Mutating a nanobody against a bacterial MORN repeat-containing protein

The site on this bacterial MORN repeat-containing protein posed a problem of mixed chemistry. Aromatic and aliphatic side chains lay among acidic groups, an arginine and exposed backbone. A binder had to cover the nonpolar surface without leaving polar groups buried and unpaired. All structures and outcomes here were computed, with binding predicted from a model's rating of the interface and never measured.

Target sequence: MDWLWTWSGTYFGYREGDNLWTYDGRHVGRFTGTDVFACDGAYLGELIGDNRLITDRAKLGWRQDGFTPFETRIVYACCADYIGYEMDAGYEDFPAPKALTAKHNRERAARRYRTREQADAAVF

Starting nanobody (VHH) sequence: EVKLVESGGGLVQPGGSLRLSCAASGSYSRFLRMGWYRQTPGKQRDLVADITAFHKTNYGDSVKGRFTISRDNTKNTVYLQMNSLKPEDTAVYYCYGQLNIETTYWGQGTQVTVSS

Backbone model:
């Protein structure tokens, strides 16, 4: 079990095996390597360092097969927030646990089209 | 347990080139920053170059234009291409990797000697 924070330093929850859990016991993602995908298969973000989650805006349209979340768990009262790291161009903060909803994920996926086109043009 | 293993040091003539590599073993997370310091006997370590997980580079003034740092995040490996080497580049080169704000790992050092 590995405790996780967002790039801005908000306490998120933890990783257990390949599963991402919020601090309030919701199963909200699965890891493929360091990338994290939501239960509907949408890319959420990725792990950098030992414990910080960030979102690469160029990947917002990435998808994998979805999954059925496990049942909600007992709440862990683990951790305080950390200091935030400096944000880099082309990235944005990982969603806070309270923001993770089906609506939020659809809105992020809709942005992928514009962000992907802008990021591709800037790289080349 | 994270260990950094340097390779690629050695003896080279002035004007020559070397490529240093540093691979992290036992780590599955990308480092926030990886890079190189160098130290000559009796002196403090000086920054040579580093590179963030986002591929942003930073170079010491004495190596700008001659050295190029890069990284492969999937292998957790940093590379230093050293061109136009000068005798004053002679030093022990130490790799480092910053895992988080509080935790930095260091390699054992590799000797680079630039001599006729």
């Amino acid at each position: 079990m590995d405790w996780l924070w967002t790039w801005s330093g908000t306490y998120f929850g933890y990783r257990e095996g390949d599963n991402l859990w919020t601090y309030d016991g919701r199963h909200v993602g699965r890891f493929t390597g360091t990338d994290v995908f939501a239960c509907d298969g949408a890319y959420l973000g990725e792990l950098i360092g030992d414990n910080r989650l960030i979102t690469d805006r160029a990947k917002l349209g990435w998808r994998q097969d979805g999954f059925t979340p496990f049942e909600t768990r007992i709440v862990y009262a683990c951790c305080a927030d950390y200091i935030g790291y400096e944000m880099d161009a082309g990235y944005e903060d990982f969603p806070a646990p309270k923001a993770l909803t089906a609506k939020h994920n659809r809105e992020r996926a809709a942005r992928r089209y514009r962000t992907r086109e802008q990021a591709d043009a800037a790289v080349f | 347990e994270v260990k950094l293993v340097e390779s690629g040091g050695g003896l080279v003539q002035p004007g020559g080139s070397l490529r240093l590599s540093c691979a992290a073993s036992g780590s599955y997370s990308r480092f926030l920053r990886m890079g190189w310091y160098r130290q000559t006997p009796g002196k403090q370590r000086d920054l040579v170059a580093d590179i963030t997980a986002f591929h942003k580079t930073n170079y010491g003034d004495s190596v700008k234009g001659r050295f190029t740092i890069s990284r492969d995040n999937t292998k957790n490996t940093v590379y230093l291409q050293m061109n136009s080497l000068k005798p004053e580049d002679t030093a022990v080169y130490y790799c480092y990797g910053q895992l988080n704000i509080e935790t930095t790992y260091w390699g054992q050092g590799t000797q680079v000697t630039v001599s006729s």

Residues were numbered sequentially along each chain, without an antibody numbering scheme.

In the starting model, the binder's CDR1 lay against the target's backbone. Binder S29 hydrogen-bonded to the main chain of target G49, while binder R30 bonded to the main chain of target L47 and G49 and formed a salt bridge with E46. Binder L32 packed against target W7, I48 and Y85. In CDR2, F54 lay against target W7, I48, I54, D88 and Y91, and K56 paired with target D88. In CDR3, L99 rested on target G49 and D50, N100 hydrogen-bonded to D50, and I101 touched target Y85.

Each variant was made from the parent, meaning the best design up to that point, and was compared with it. Mutations always refer to the binder.

Variant 1. I101E was predicted to improve binding. The isoleucine in CDR3 had packed only against target Y85. The glutamate formed a salt bridge with target R52, hydrogen-bonded to N51 and Y85, and packed against Y82. Elsewhere, binder K56 gained a salt bridge with target E86. The gain probably came from engaging more of this patch than the β-branched isoleucine had reached, with polar partners available for the carboxylate. This variant became the parent.

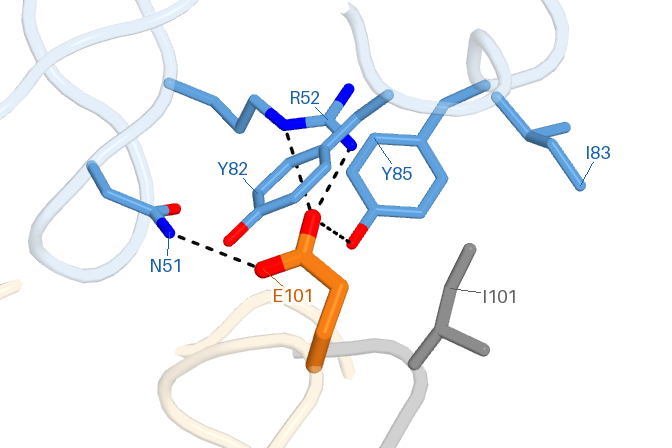
I101E beside target N51, R52, Y82, I83 and Y85, with the old side chain in gray, the new one in orange and target residues in blue. Here and below, any dashes link polar atoms that lie close in one sampled model; only those that persist from model to model count as bonds in the text.

Variant 2. N100M was far inferior by the score. The asparagine in CDR3 had both packed against target D50 and hydrogen-bonded to it. The methionine variant could not be placed on the target with confidence, so its contacts were unknown. A longer side chain with no hydrogen-bond donor was plausibly a poor neighbor for the aspartate. N100 was retained.

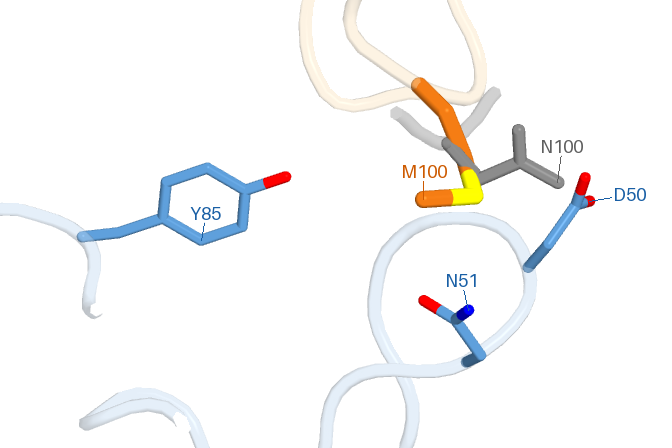
N100M with target D50, N51 and Y85.

Variant 3. L32Y+E101T was predicted to destabilize the complex severely. In CDR1, the tyrosine kept the leucine's contact with target W7 but lost I48 and Y85. In CDR3, the threonine only packed against target Y85, giving up the glutamate's salt bridge, hydrogen bonds and contact with Y82. Binder A53 newly touched target I48. Both mutated positions lost contacts, so the loss could not be assigned to either, and the parent stood.

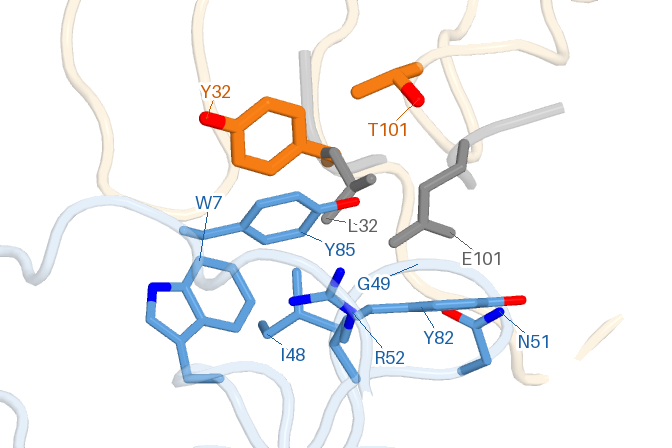
L32Y+E101T among target W7, I48, N51, R52, Y82 and Y85.

Variant 4. F54Y+K56N was predicted to diminish binding sharply. The tyrosine in CDR2 still met target W7 and Y91, but no longer I54 or D88. The asparagine only grazed target E86 and D88, with which the lysine had formed salt bridges. New contacts from binder L32 to target R52, and from binder A53 to target I48, did not compensate. The added hydroxyl may have kept the ring from seating, although the pair left the cause open. Neither mutation was kept.

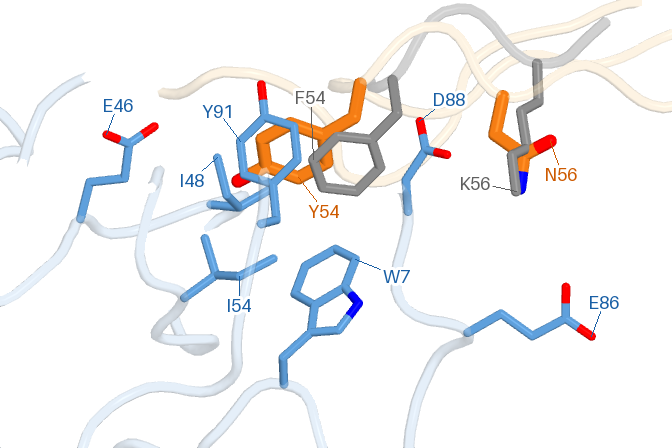
F54Y+K56N with target W7, I54, E86, D88 and Y91.

Variant 5. With N100H, predicted binding was greatly impaired. The histidine packed against target G49 and lost the asparagine's hold on D50. The neighboring binder E101 also lost its hydrogen bond to target N51 and its packing against Y82. Histidine can donate hydrogen bonds, so polarity alone appeared insufficient here. The size and geometry of the amide probably helped to position this stretch of CDR3, and the parent kept its asparagine.

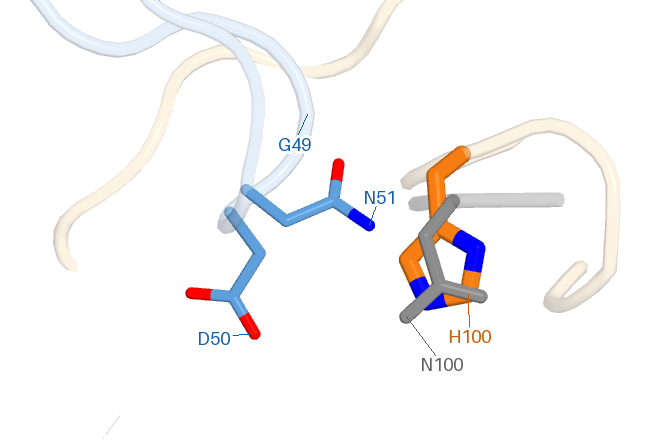
N100H next to target G49, D50 and N51.

Variant 6. L32F+N100S scored far below the parent. The phenylalanine touched target Y85 but lost W7 and I48. The serine, perhaps too short for the asparagine's hydrogen bond, merely brushed target D50, N51 and Y85. Binder L99 gained a main-chain hydrogen bond with target D50, while binder E101 lost its bond to N51. As in variant 3, a ring at position 32 reached fewer partners than leucine, but again it came with a second mutation. Both were discarded.

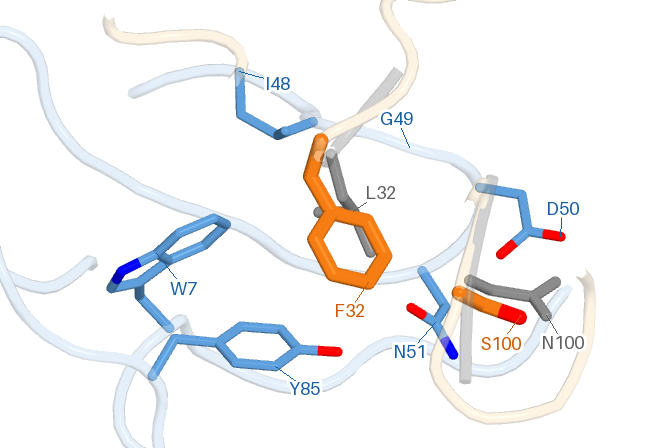
L32F+N100S with target W7, I48, D50, N51 and Y85.

Variant 7. F54W+N100L was predicted to be strongly destabilizing. No reliable bound arrangement emerged, so nothing could be said about what replaced the phenylalanine's packing around target W7 and Y91 or the asparagine's bond to target D50. Leucine, like methionine, had no side-chain donor for the aspartate and might have explained the result alone. The effect of the bulkier tryptophan remained unresolved, and the parent was unchanged.

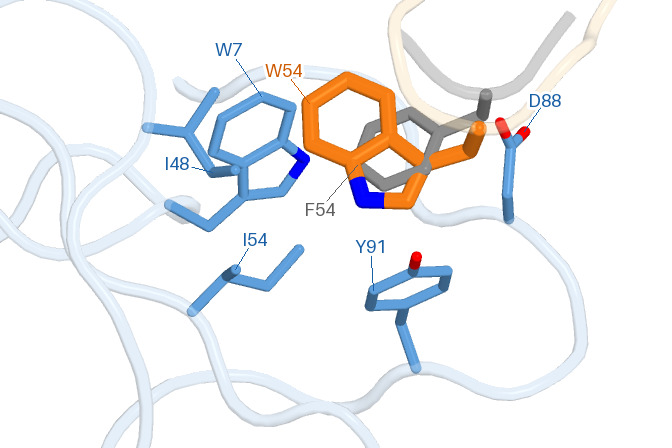
F54W against target W7, I48, I54, D88 and Y91.

Variant 8. F54L+K56I was predicted to boost binding. The leucine kept the phenylalanine's contacts with target W7, I54, D88 and Y91 and added M87. The isoleucine packed against target E86, replacing the lysine's salt bridges to E86 and D88. Binder L32 also reached target R52 and binder A53 reached I48, though both contacts had appeared in variant 4 as well.

A smaller, more flexible side chain at 54 may have let CDR2 settle more closely, and exposed salt bridges often yield little once desolvation is paid for. Neither mutation was tested alone, so the credit belonged to the pair. Both joined I101E in the new parent.

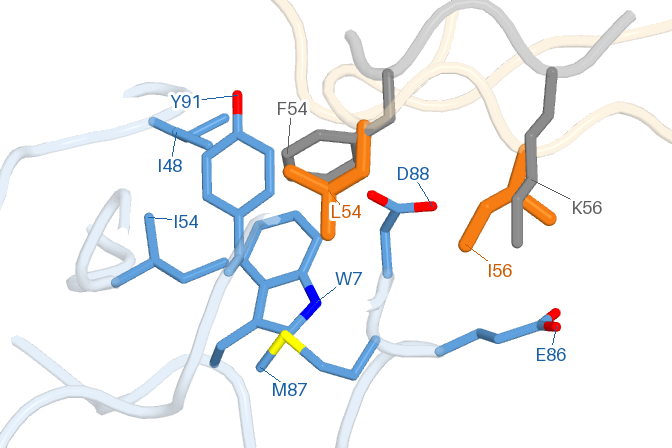
F54L+K56I with target W7, I54, E86, M87, D88 and Y91.

Variant 9. L32V left predicted binding essentially unchanged. The valine held on to target W7, I48 and Y85 and lost the leucine's contacts with G49 and R52. This suggested that the hydrophobic cluster mattered more than those outlying contacts, and that a shorter aliphatic side chain could serve it. With no gain, L32 stayed.

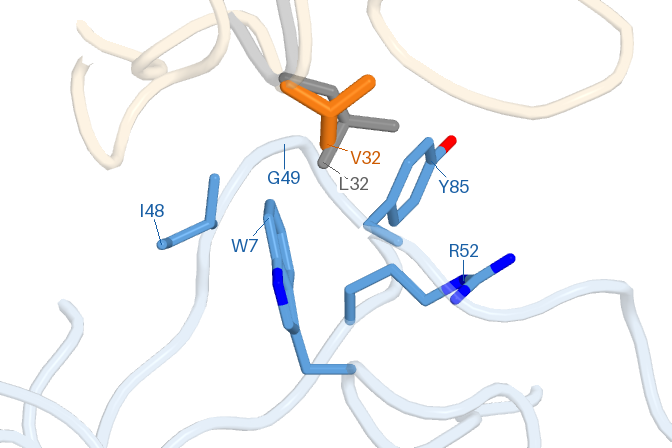
L32V among target W7, I48, G49, R52 and Y85.

Variant 10. I56L was about level with the parent by the score. The leucine packed against target E86, as the isoleucine had, and also touched D88. The extra contact brought no evident benefit, and this CDR2 position seemed indifferent to where the side chain branched. The parent retained I56.

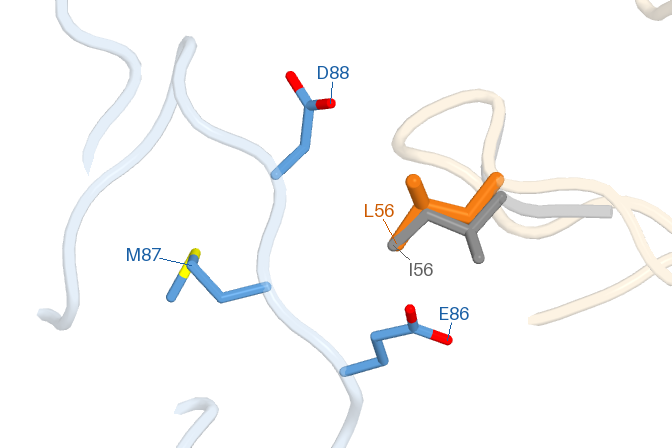
I56L beside target E86, M87 and D88.

Variant 11. S29T+L32G was predicted to impair binding heavily, and the model found no dependable placement for it. In the parent, binder S29 only skimmed target G49, whereas L32 packed against target W7, I48, G49, R52 and Y85. Glycine removed that side chain entirely and may have loosened CDR1. It was the likelier cause, but the threonine was not tested separately. Neither was carried forward.

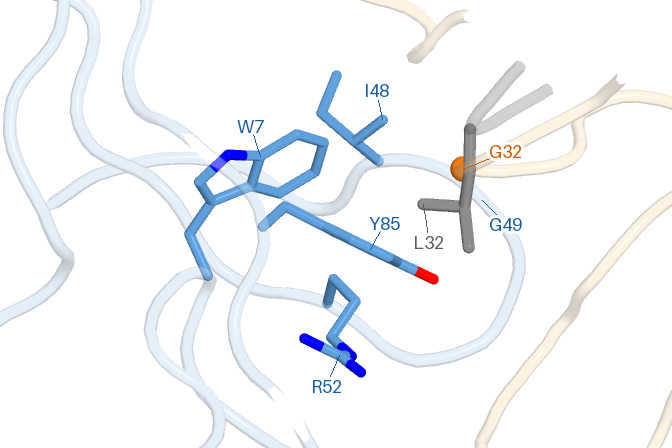
L32G with target W7, I48, G49, R52 and Y85.

Variant 12. L54I+E101R proved markedly inferior by the score. The binder's new isoleucine touched the same target residues as the leucine had: W7, I54, M87, D88 and Y91. The arginine kept only the packing against target Y82, losing the salt bridge to R52 and the hydrogen bonds to N51 and Y85. A positive charge near target R52 was the more plausible problem, although a cost from β-branching at 54 could not be excluded. The parent remained in place.

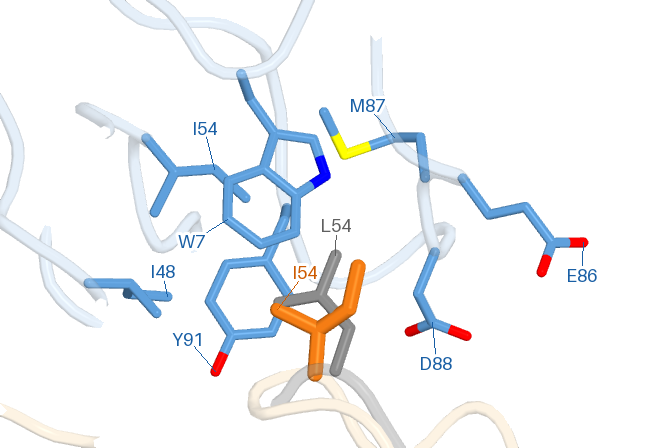
L54I with target W7, I54, M87, D88 and Y91.

Variant 13. E101L made no appreciable difference to the predicted stability of the complex. The leucine gave up all of the glutamate's polar bonds and packed instead against target Y82, I83 and Y85. The salt bridge was therefore dispensable in the model, with broader hydrophobic contact apparently making up for it. Glutamate and leucine both reached Y82 and Y85 together, which isoleucine, threonine and arginine had not. E101 was kept.

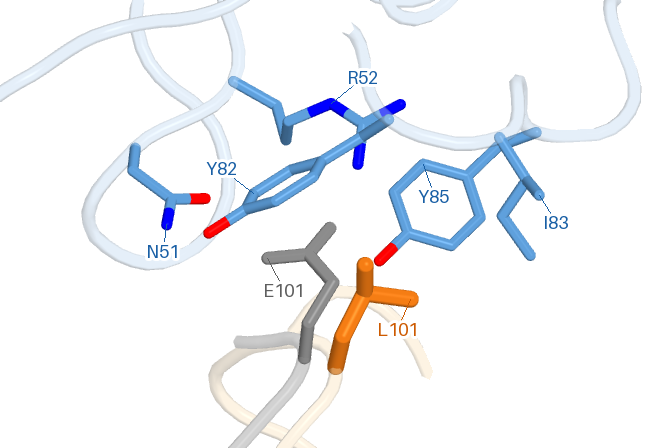
E101L near target N51, R52, Y82, I83 and Y85.

Variant 14. For L32T+L99K, the prediction was a large drop in binding. The threonine touched target W7, I48 and Y85, as the tolerated valine had. The lysine lost the leucine's contact with target G49 but packed against D50, forming a salt bridge and a main-chain hydrogen bond with it. Binder N100 meanwhile lost its packing against that aspartate.

The contacts did not readily explain so large a loss. A hydroxyl in the hydrophobic cluster or a disturbance of N100 might have contributed. Both mutations were dropped.

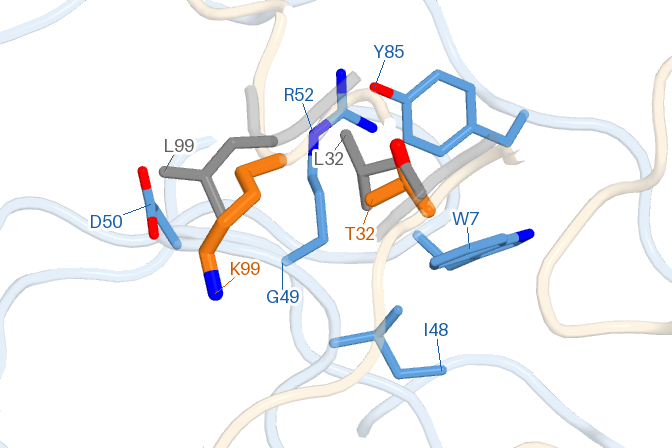
L32T+L99K with target W7, I48, G49, D50 and Y85.

Variant 15. R30H+L54S was predicted to destabilize the complex substantially. The histidine in CDR1 kept the packing against target I48 and the main-chain bond with G49, but lost the arginine's salt bridge to E46 and its bond to the L47 backbone. The serine hydrogen-bonded to target W7 and the backbone of E86, and still touched W7, M87 and Y91, but lost I54 and D88.

Binder H55 newly packed against target Y91, binder N73 hydrogen-bonded to it, and binder I56 reached target M87. These additions apparently could not offset the lost salt bridge, the reduced nonpolar bulk, or both. The parent was not replaced.

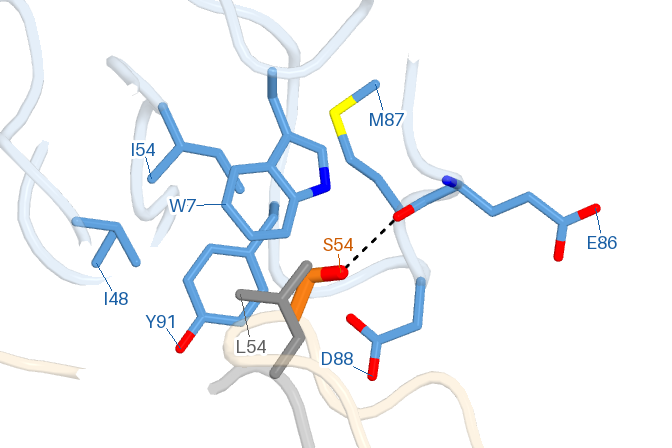
L54S among target W7, I54, E86, M87, D88 and Y91.

Variant 16. L54Y alone was predicted to diminish binding greatly. The leucine's packing against target W7, I54, M87, D88 and Y91 gave way to a complex that could not be modelled with confidence. Phenylalanine had been accommodated here in earlier parents, so the hydroxyl and added length were more suspect than the ring itself. This agreed with variant 4, and L54 stayed.

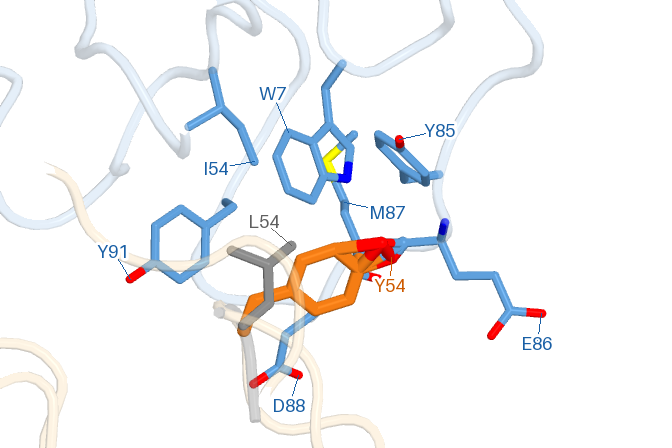
L54Y with target W7, I54, Y85, M87, D88 and Y91.

Variant 17. L99D came out far inferior by the score and yielded no trustworthy bound structure. The leucine had rested on target G49 and D50. An aspartate there would have removed nonpolar contact and set one carboxylate beside another, making repulsion a reasonable inference. The mutation was rejected.

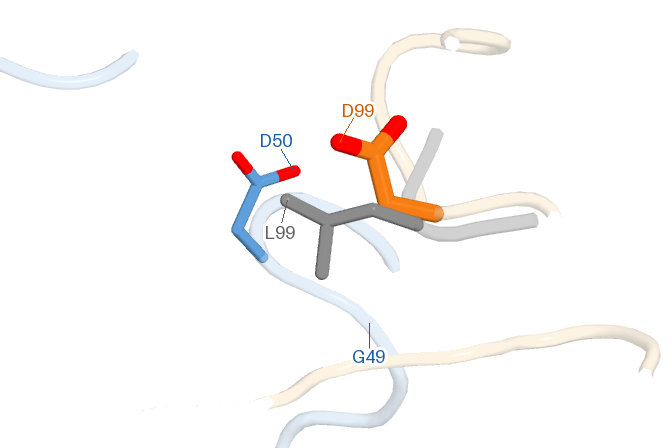
L99D laid onto the parent's pose, beside target G49 and D50.

Variant 18. L54R was predicted to impair binding severely. Its placement was too uncertain to show any new contacts. Although target E86 and D88 lay nearby, the leucine had occupied a largely hydrophobic patch formed by target W7, I54, M87 and Y91. A long, charged side chain probably fitted that patch poorly. The parent kept its leucine.

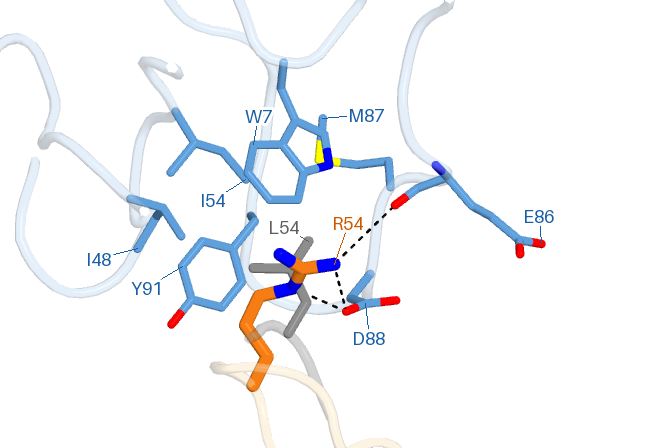
L54R with target W7, I54, E86, M87, D88 and Y91.

The best design overall was variant 8, which carried F54L+K56I+I101E. It was far superior to the starting design by the score, and its interface was predicted with confidence.

Final sequence: EVKLVESGGGLVQPGGSLRLSCAASGSYSRFLRMGWYRQTPGKQRDLVADITALHITNYGDSVKGRFTISRDNTKNTVYLQMNSLKPEDTAVYYCYGQLNEETTYWGQGTQVTVSS

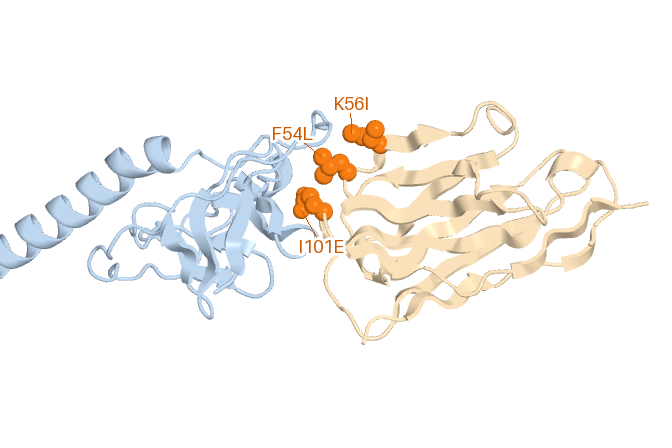
The whole final complex, with the target in pale blue, the binder in pale orange and the side chains that differ from the start as orange spheres.

The predictions favored an interface built on compact aliphatic side chains and a few well-placed polar ones. Binder position 32 suited leucine or valine against target W7, I48 and Y85. In CDR2, the favored combination was leucine at 54, against target W7, I54, M87 and Y91, with isoleucine or leucine at 56 over target E86. In CDR3, the predictions favored leucine at 99, asparagine at 100 bonded to target D50, and either glutamate or leucine at 101, spanning target Y82 and Y85. Binder R30 tied CDR1 to target E46 and the adjacent backbone, though its contribution was never isolated.

Single mutations argued against tyrosine or arginine at 54, aspartate at 99, and methionine or histidine at 100. Evidence from pairs was less direct, but cautioned against rings, glycine or threonine at 32, and against threonine or arginine at 101. Despite the site's many acidic residues, the predictions favored close fit and preservation of the N100 hydrogen bond over added positive charge.